The target is the NifU-like protein from the Terrabacteria group.

Target sequence: MRDEARLEQMRSTLAADGYHLSVTENDSGYDVRITADPEACADCLVPKKVLASMLEPILGVGADAIRLTYPSDVEAAETPSA

Starting nanobody (VHH), numbered sequentially rather than by an antibody scheme: EVQLVESGGGVVQPGGSLRLSCAASGFTFSHYSMYWYRQAAGIERELIATITISGSTRYVDSVKGRFTISRDNSENTMYLQMNSLRAEDTGLYYCARRERALSPIYYWGQGTLVTVSS

Computed backbone of the complex, before any changes:
């Protein structure tokens, strides 16, 4: 069971700095993606391990069941260029 | 290095106005939400106003309608316009920034003193 109140709190805090949180449940846990507005700093988030630790009590799963995608990850994964 | 430098404090009569400035350096100012805190003698610092990277603002009830936070990203400066000042507004005013998104407030200025007295 996930804590929707705490998740919405996190979403609001991220939005203040121009980030958008998306959480999708899958068979093995959760896919958690953060995207950044054009004016936001793409690499100014806490380390993934820190965010995973924050999400464990919220989502009710261990960090190894959470796949995190940061704004820089999406850009690198979609267009692996020079 | 990150530096935040407040200015504009002084002595003012009740009902008066002051404009505080927070000059920022050592980081990309436009990437961060910014905060004003104040501290009266013997009390913990209290958050009074927030401005997001998009310019949206929030205020605590005790200052709402009297104080206006703003930012000028081209000048790397945040402002606090304080109107209708009261004795209870006396204190040291700080600008502040988080270390990273989702982290606690980590960077503080030295503070600027506001005294509201007859």
């Amino acid at each position: 069971m996930r804590d929707e109140a705490r998740l919405e709190q996190m979403r609001s805090t991220l939005a203040a700095d121009g980030y958008h949180l998306s959480v999708t449940e899958n068979d093995s846990g959760y896919d958690v993606r953060i995207t950044a507005d054009p004016e936001a700093c793409a690499d100014c988030l806490v380390p993934k391990k820190v965010l995973a630790s924050m999400l464990e009590p919220i989502l009710g799963v261990g960090a190894d069941a959470i796949r995190l995608t940061y704004p820089s990850d999406v850009e690198a994964a979609e267009t692996p260029s020079a | 290095e990150v530096q935040l430098v407040e200015s504009g404090g002084g002595v003012v009569q009740p009902g008066g106005s002051l404009r505080l400035s927070c000059a920022a350096s050592g980081f990309t100012f436009s990437h961060y939400s910014m905060y004003w805190y104040r501290q009266a003698a013997g009390i913990e610092r209290e958050l009074i106003a927030t401005i997001t990277i998009s310019g949206s603002t929030r205020y605590v009830d005790s200052v709402k309608g009297r104080f206006t936070i703003s930012r000028d990203n081209s000048e790397n400066t945040m402002y606090l316009q304080m109107n209708s000042l009261r004795a209870e507004d006396t204190g040291l005013y700080y600008c502040a920034r988080r270390e990273r998104a989702l982290s606690p407030i980590y960077y503080w200025g030295q503070g600027t003193l506001v005294t509201v007295s007859s």

All structures and effects on binding below were computed, not measured.

The first variant was A101W, in the binder's CDR3. The alanine sat against target D17, Y19 and L45 and shared a backbone hydrogen bond with C44. Predicted verdict on A101W: a loss. The model could not place this variant with confidence, so its contacts were unknown, but an indole ring was probably too large for the space a methyl group had occupied.

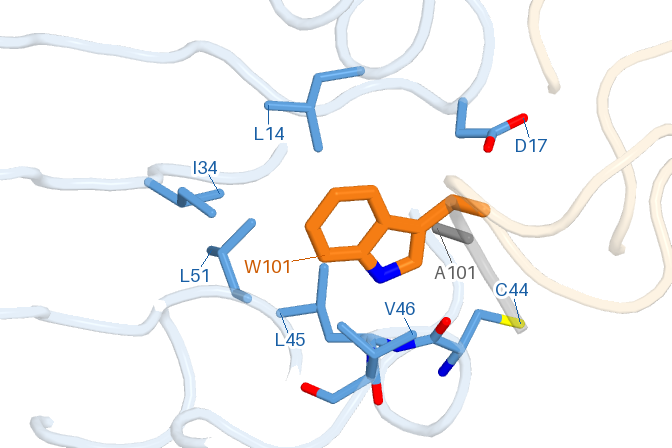
A101W near target D17, C44 and L45, with the old side chain gray, the new one orange and target residues blue. Only one of the repeated predictions is pictured each time, with dashes for its possible hydrogen bonds; a bond that most other predictions lack is treated as absent in the text.

I53S changed a CDR2 isoleucine that hydrogen-bonded to target A16, backbone to backbone, and touched D17, G18, E39 and A40. Placed in the parent sequence, it shifted predicted binding unfavorably. No reliable complex emerged. Serine can make the same backbone bond, so the likelier cost was the missing nonpolar bulk.

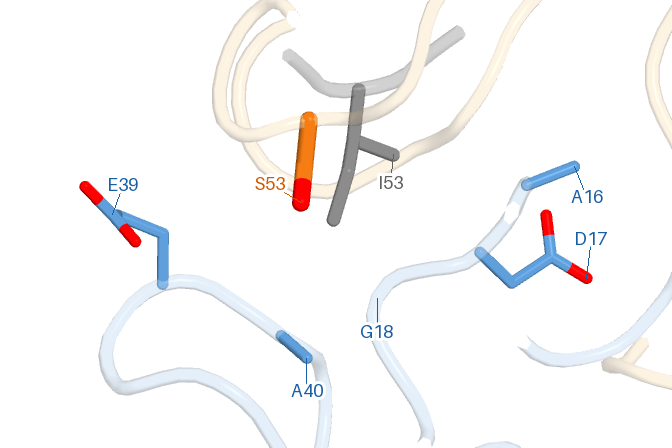
I53S with target A16, D17, G18, E39 and A40.

H31R, A101R and L102F came together. In CDR1, H31 rested on target C41, while in CDR3, A101 lay by target Y19 and L45 and L102 met M10, T13, L14, V46 and M54. Applied to this binder, the trio was predicted to be detrimental. The binding geometry was uncertain. All three edits added size, so crowding was plausible, though none could be singled out.

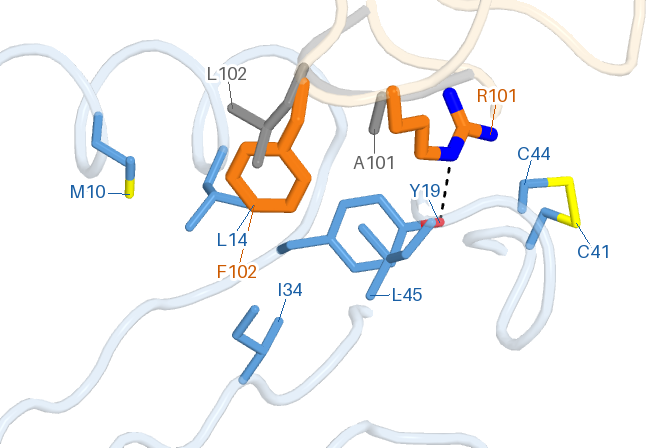
L102F and A101R among target M10, L14, Y19, C44 and L45.

A101K put a lysine where the alanine had touched target D17, Y19 and L45. In this variant, the modelled association was weaker than in the parent sequence, and no dependable arrangement was found. A salt bridge to target D17 might look attractive, but the site probably lacked room for a long, charged side chain.

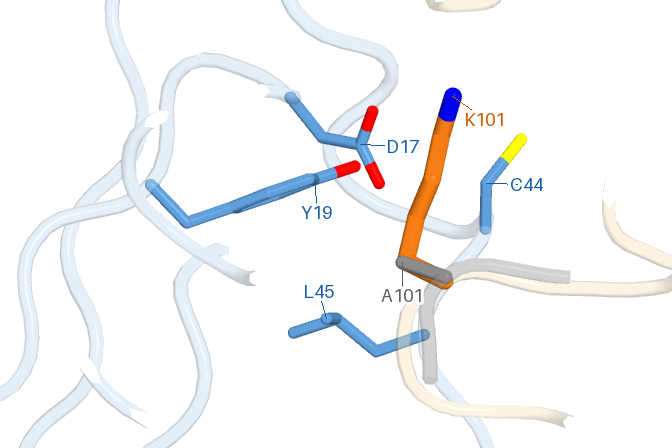
A101K with target D17, Y19, C44 and L45.

R100G removed a CDR3 arginine that hydrogen-bonded to the target backbone at D43 and L45 and lay along C44, L45 and V46. The edit left the binder's predicted hold looser than the parent sequence's. The model settled on no clear placement. Glycine presumably gave up the side chain's grip on that target loop and may also have made CDR3 floppier.

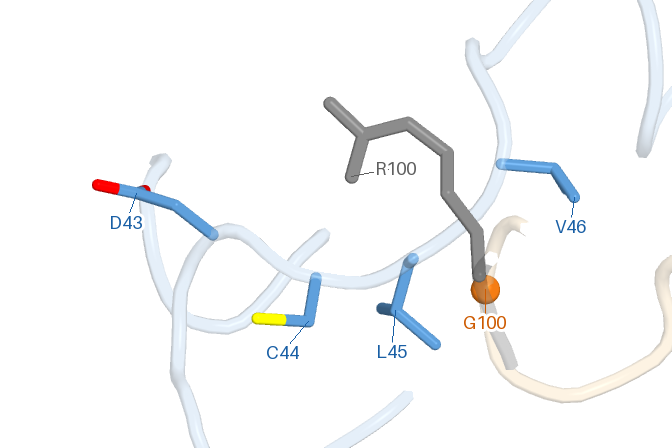
R100G beside target D43, C44, L45 and V46.

The next variant combined I53T, L102F and S103N. I53 had contacted target A16 through G18 plus E39 and A40, L102 had sat in the patch around target L14 and M54, and CDR3's S103 had only grazed target V46. Computed verdict: a loss. Without a trustworthy structure the cause stayed open, although a more polar residue at binder position 53 or a bulkier one at 102 could have disturbed packing.

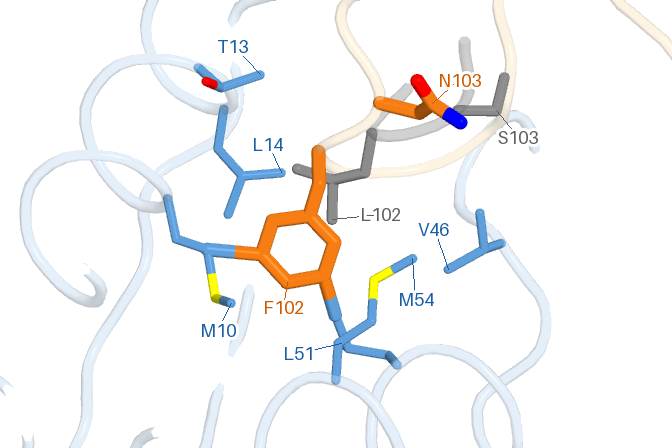
L102F and S103N with target M10, T13, L14, V46 and M54.

H31S, T52L and Y106K changed one residue in each CDR. H31 had touched target C41 and T52 target A16, while Y106 had no consistent partner. Introduced into the parent sequence, they left predicted binding about where it was and were not kept.

The binder did shift on the target. L52 now lay against target D17 and E39, and neither S31 nor K106 made a lasting contact. Binder S33 lost its hydrogen bonds to target A16 and D17, but binder Y35 touched and hydrogen-bonded to D17, and binder S54 bonded to the E39 backbone. The gains and losses apparently cancelled.

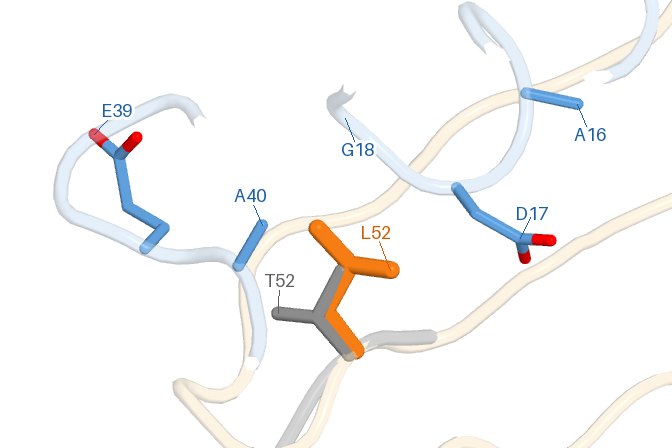
T52L near target A16, D17 and E39, with the old binder laid onto the new pose.

Y32L, R58K and A101L followed. Y32 in CDR1 had brushed target D17 and C44, R58 in CDR2 had just reached target S12, and A101 had been bonded to the target's C44 backbone. This set was predicted to harm binding. It gave no credible complex, and leucine at the seemingly tight position 101 was a suspect, though this variant did not isolate it.

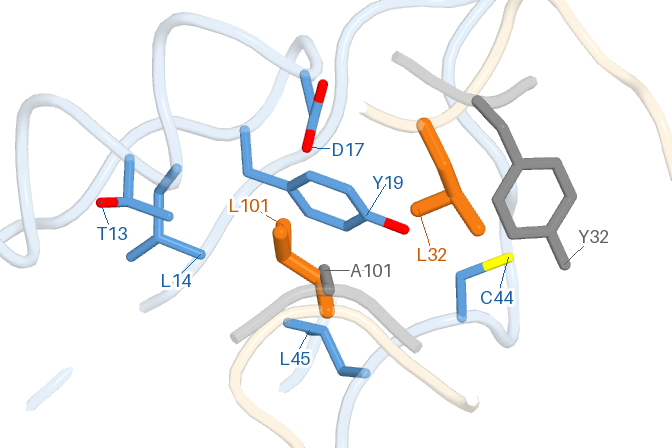
A101L and Y32L with target D17, Y19, C44 and L45.

S33K replaced a CDR1 serine that hydrogen-bonded to the backbone of target A16 and, through both backbone and side chain, to D17. In the S33K variant, computed binding was weaker than in the parent sequence. The new contacts could not be established. Although its charge complements aspartate, lysine was probably too long to reproduce a hydroxyl's close-range bonds.

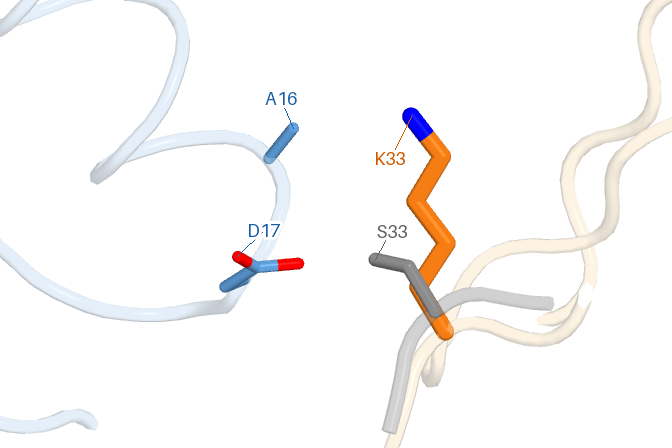
S33K with target A16 and D17.

H31W exchanged the CDR1 histidine, whose only steady partner was target C41, for tryptophan. It left the predicted hold on the target far tighter, and this variant became the parent sequence. W31 kept the contact with C41 and also reached C44. The broader ring likely covered more of this target loop, and sulfur-containing side chains generally pack well against aromatic faces.

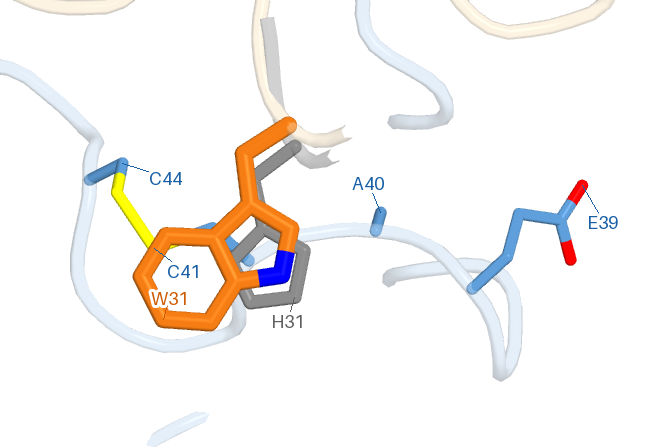
H31W with target E39, A40, C41 and C44.

On that background, R100Y replaced the arginine that ran along target C44 to V46 and bonded to the D43 and L45 backbone. Predicted verdict: a loss. Tyrosine still lay against C44, L45 and V46 but made neither hydrogen bond, suggesting that arginine mattered for its polar bonds as well as its packing.

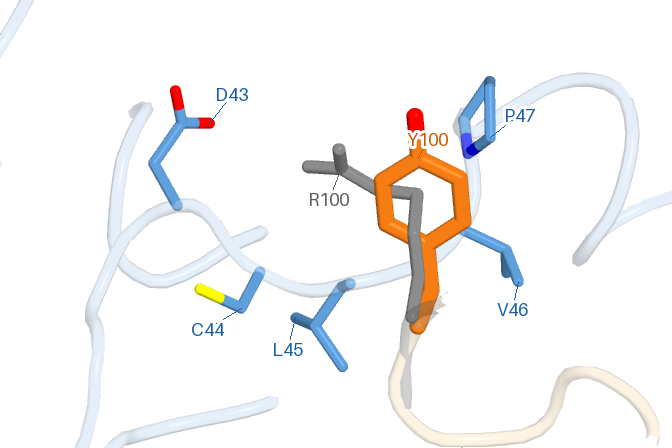
R100Y beside target D43 through P47.

T52V, A101K and S103F were tried as a set. T52 had leaned on target A16, and S103 had skimmed target V46. A101, still beside target D17, Y19 and L45, had backbone bonds to both C44 and V46 in this parent sequence. Together the edits shifted modelled binding sharply for the worse. No convincing placement remained. The lysine, already unfavorable alone, probably contributed.

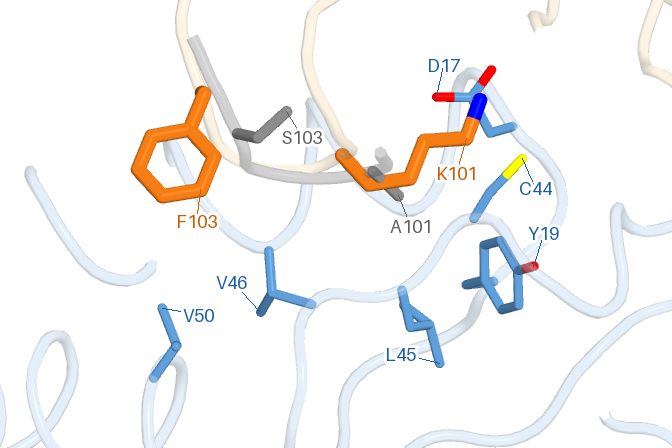
A101K and S103F with target D17, Y19, C44, L45 and V46.

Next came W31D, I53T and R98P. W31 had covered target C41 and C44, I53 had met target A16, D17, G18 and A40, and R98 in CDR3 had lightly touched target T13. Applied to this binder, they were predicted to be severely detrimental. The complex was too uncertain to read. Losing the aromatic ring, trimming the isoleucine and constraining CDR3 with proline were all possible causes.

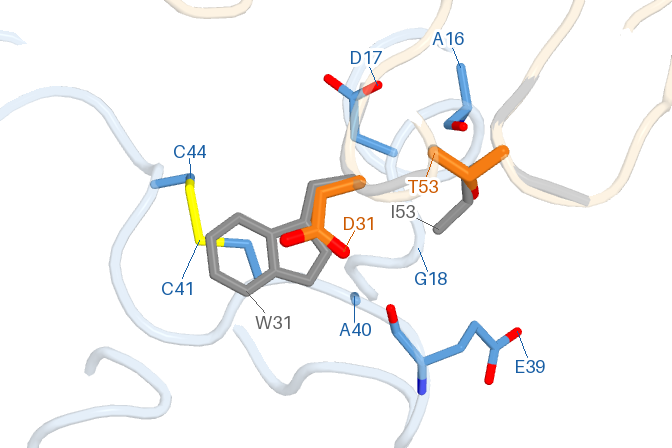
I53T and W31D near target A16, D17, A40, C41 and C44, with the variant laid onto the earlier design's pose.

L102I swapped the leucine lying among target M10, T13, L14, V46 and M54 for its isomer. In this variant, the predicted interaction was weaker than in the parent sequence. Isoleucine lost M10 and retained the other partners. Branching closer to the backbone probably made it fit this largely hydrophobic patch less well.

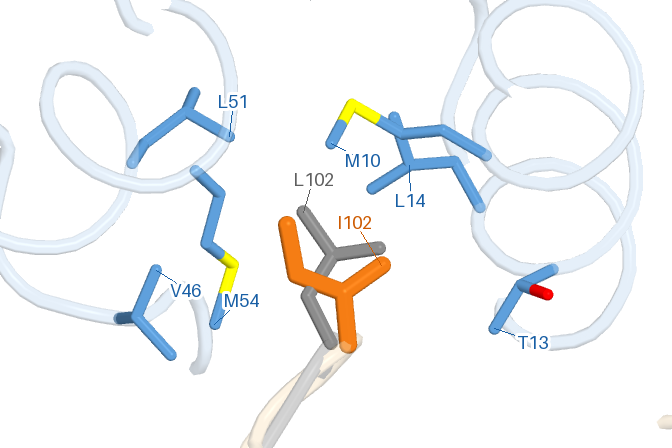
L102I with target M10, T13, L14, V46, L51 and M54.

A101L was then tested alone, at the alanine tucked against target D17, Y19 and L45. It left the modelled grip much looser than the parent sequence's, with no well-defined complex. Since aromatic, charged and now aliphatic replacements had each done worse, size looked like the common problem. A larger side chain may have pushed CDR3 out of backbone-bonding range of target C44 and V46.

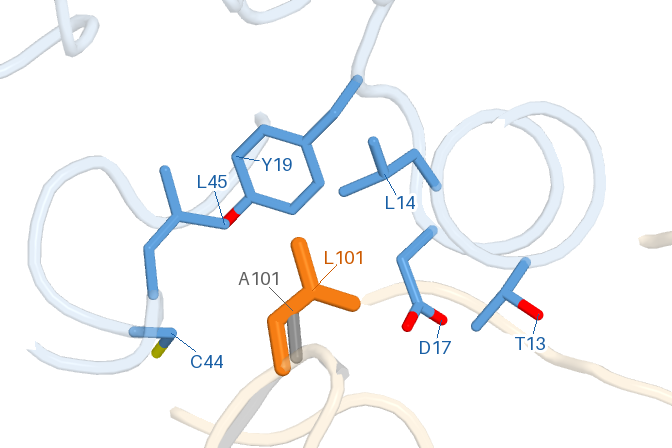
A101L among target L14, D17, Y19, C44 and L45.

R98K, A101L and S103R all fell in CDR3. R98 and S103 had made only glancing contact with target T13 and V46, respectively, whereas A101 had paired with the target backbone. Computed verdict: a large loss. Again the binder could not be positioned reliably. A101L alone had also caused a large predicted drop, so little could be learned about the other two edits.

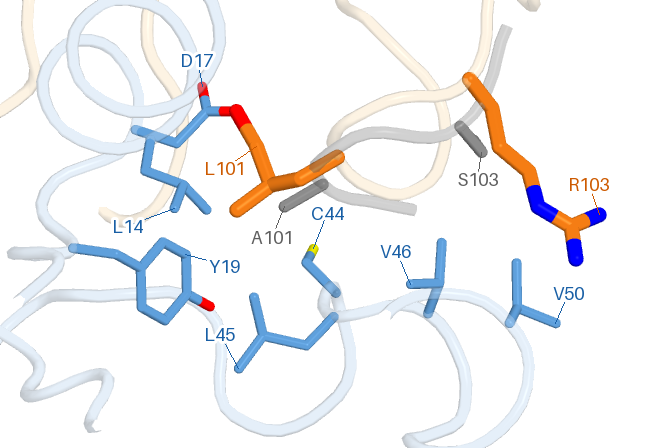
A101L and S103R with target D17, Y19, C44, L45 and V46.

Y32R, S33T and T52S altered CDR1 and CDR2. Y32 had been in marginal contact with target D17 and C44, S33 had hydrogen-bonded to target A16 and D17, and T52 had rested on A16. Placed in the parent sequence, the edits shifted predicted binding favorably, and all three were carried forward.

R32 settled against target C44. T33 preserved serine's hydrogen bonds and added packing against target A16, which S52 still touched. The unedited binder residue R58 also gained a hydrogen bond to target S12. Threonine plausibly helped by adding a methyl group while keeping the hydroxyl, but the edits were not tested separately.

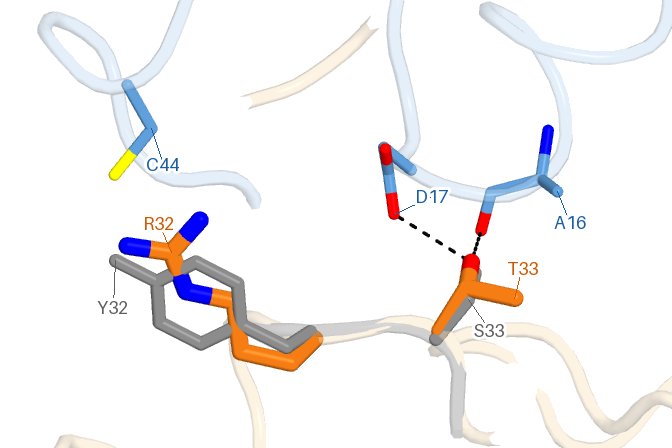
S33T and Y32R with target A16, D17 and C44.

T33A, R100G and L102I changed the threonine bonded to target A16 and D17, the arginine bonded to target D43 and L45, and the leucine that reached target M10. Applied together, they were predicted to be highly detrimental.

A33 kept its contact with target A16 and its backbone bond to D17 but lost the hydroxyl's bonds. G100 hardly reached target C44, and I102 traded target M10 for L51. Binder A101 also lost its contact with target L45 and its backbone bond to V46. New packing between binder R98 and target T13 was apparently too little to offset losses in so many places.

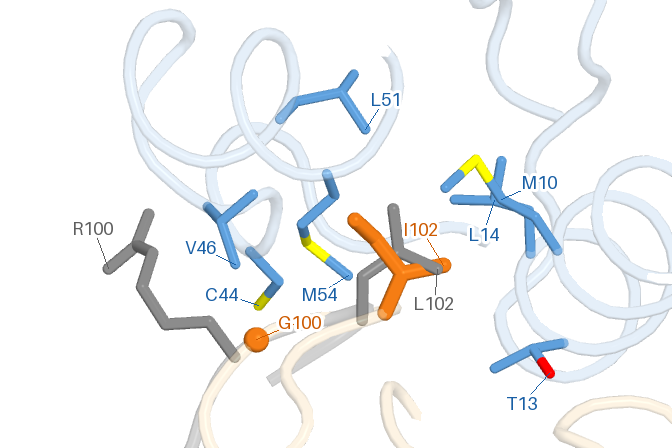
L102I and R100G with target M10, L14, C44, V46, L51 and M54.

The best design overall carried H31W, Y32R, S33T and T52S. It was predicted to bind far better than the starting nanobody, with moderate confidence in the modelled interface.

Final sequence: EVQLVESGGGVVQPGGSLRLSCAASGFTFSWRTMYWYRQAAGIERELIATISISGSTRYVDSVKGRFTISRDNSENTMYLQMNSLRAEDTGLYYCARRERALSPIYYWGQGTLVTVSS

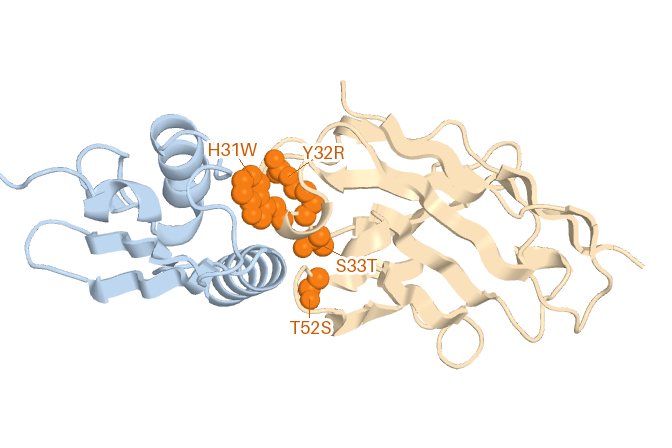
The whole final complex, with the target pale blue, the binder pale orange and side chains that differ from the start as orange spheres.

For this target, the predictions favored a binder that held both the C41 to V46 loop and the helical stretch from M10 to D17. In CDR3, that meant arginine at 100 to bond to the target loop's backbone, a small alanine at 101 to let the two backbones pair, and leucine at 102 to fit the patch around target M10, L14 and M54.

In CDR1, they favored a large aromatic at 31 over target C41 and C44, with tryptophan there the only edit to give a predicted gain on its own. Position 33 suited a short hydroxyl side chain facing target A16 and D17, and position 53 in CDR2 suited isoleucine's nonpolar bulk. Binder R32, T33 and S52 were supported only as a group.

The predictions argued against enlarging binder A101, putting lysine at 33 or serine at 53, giving up the hydrogen bonds of R100, or even moving the branch of L102. Near target D17, a close fit appeared to matter more than an opposite charge.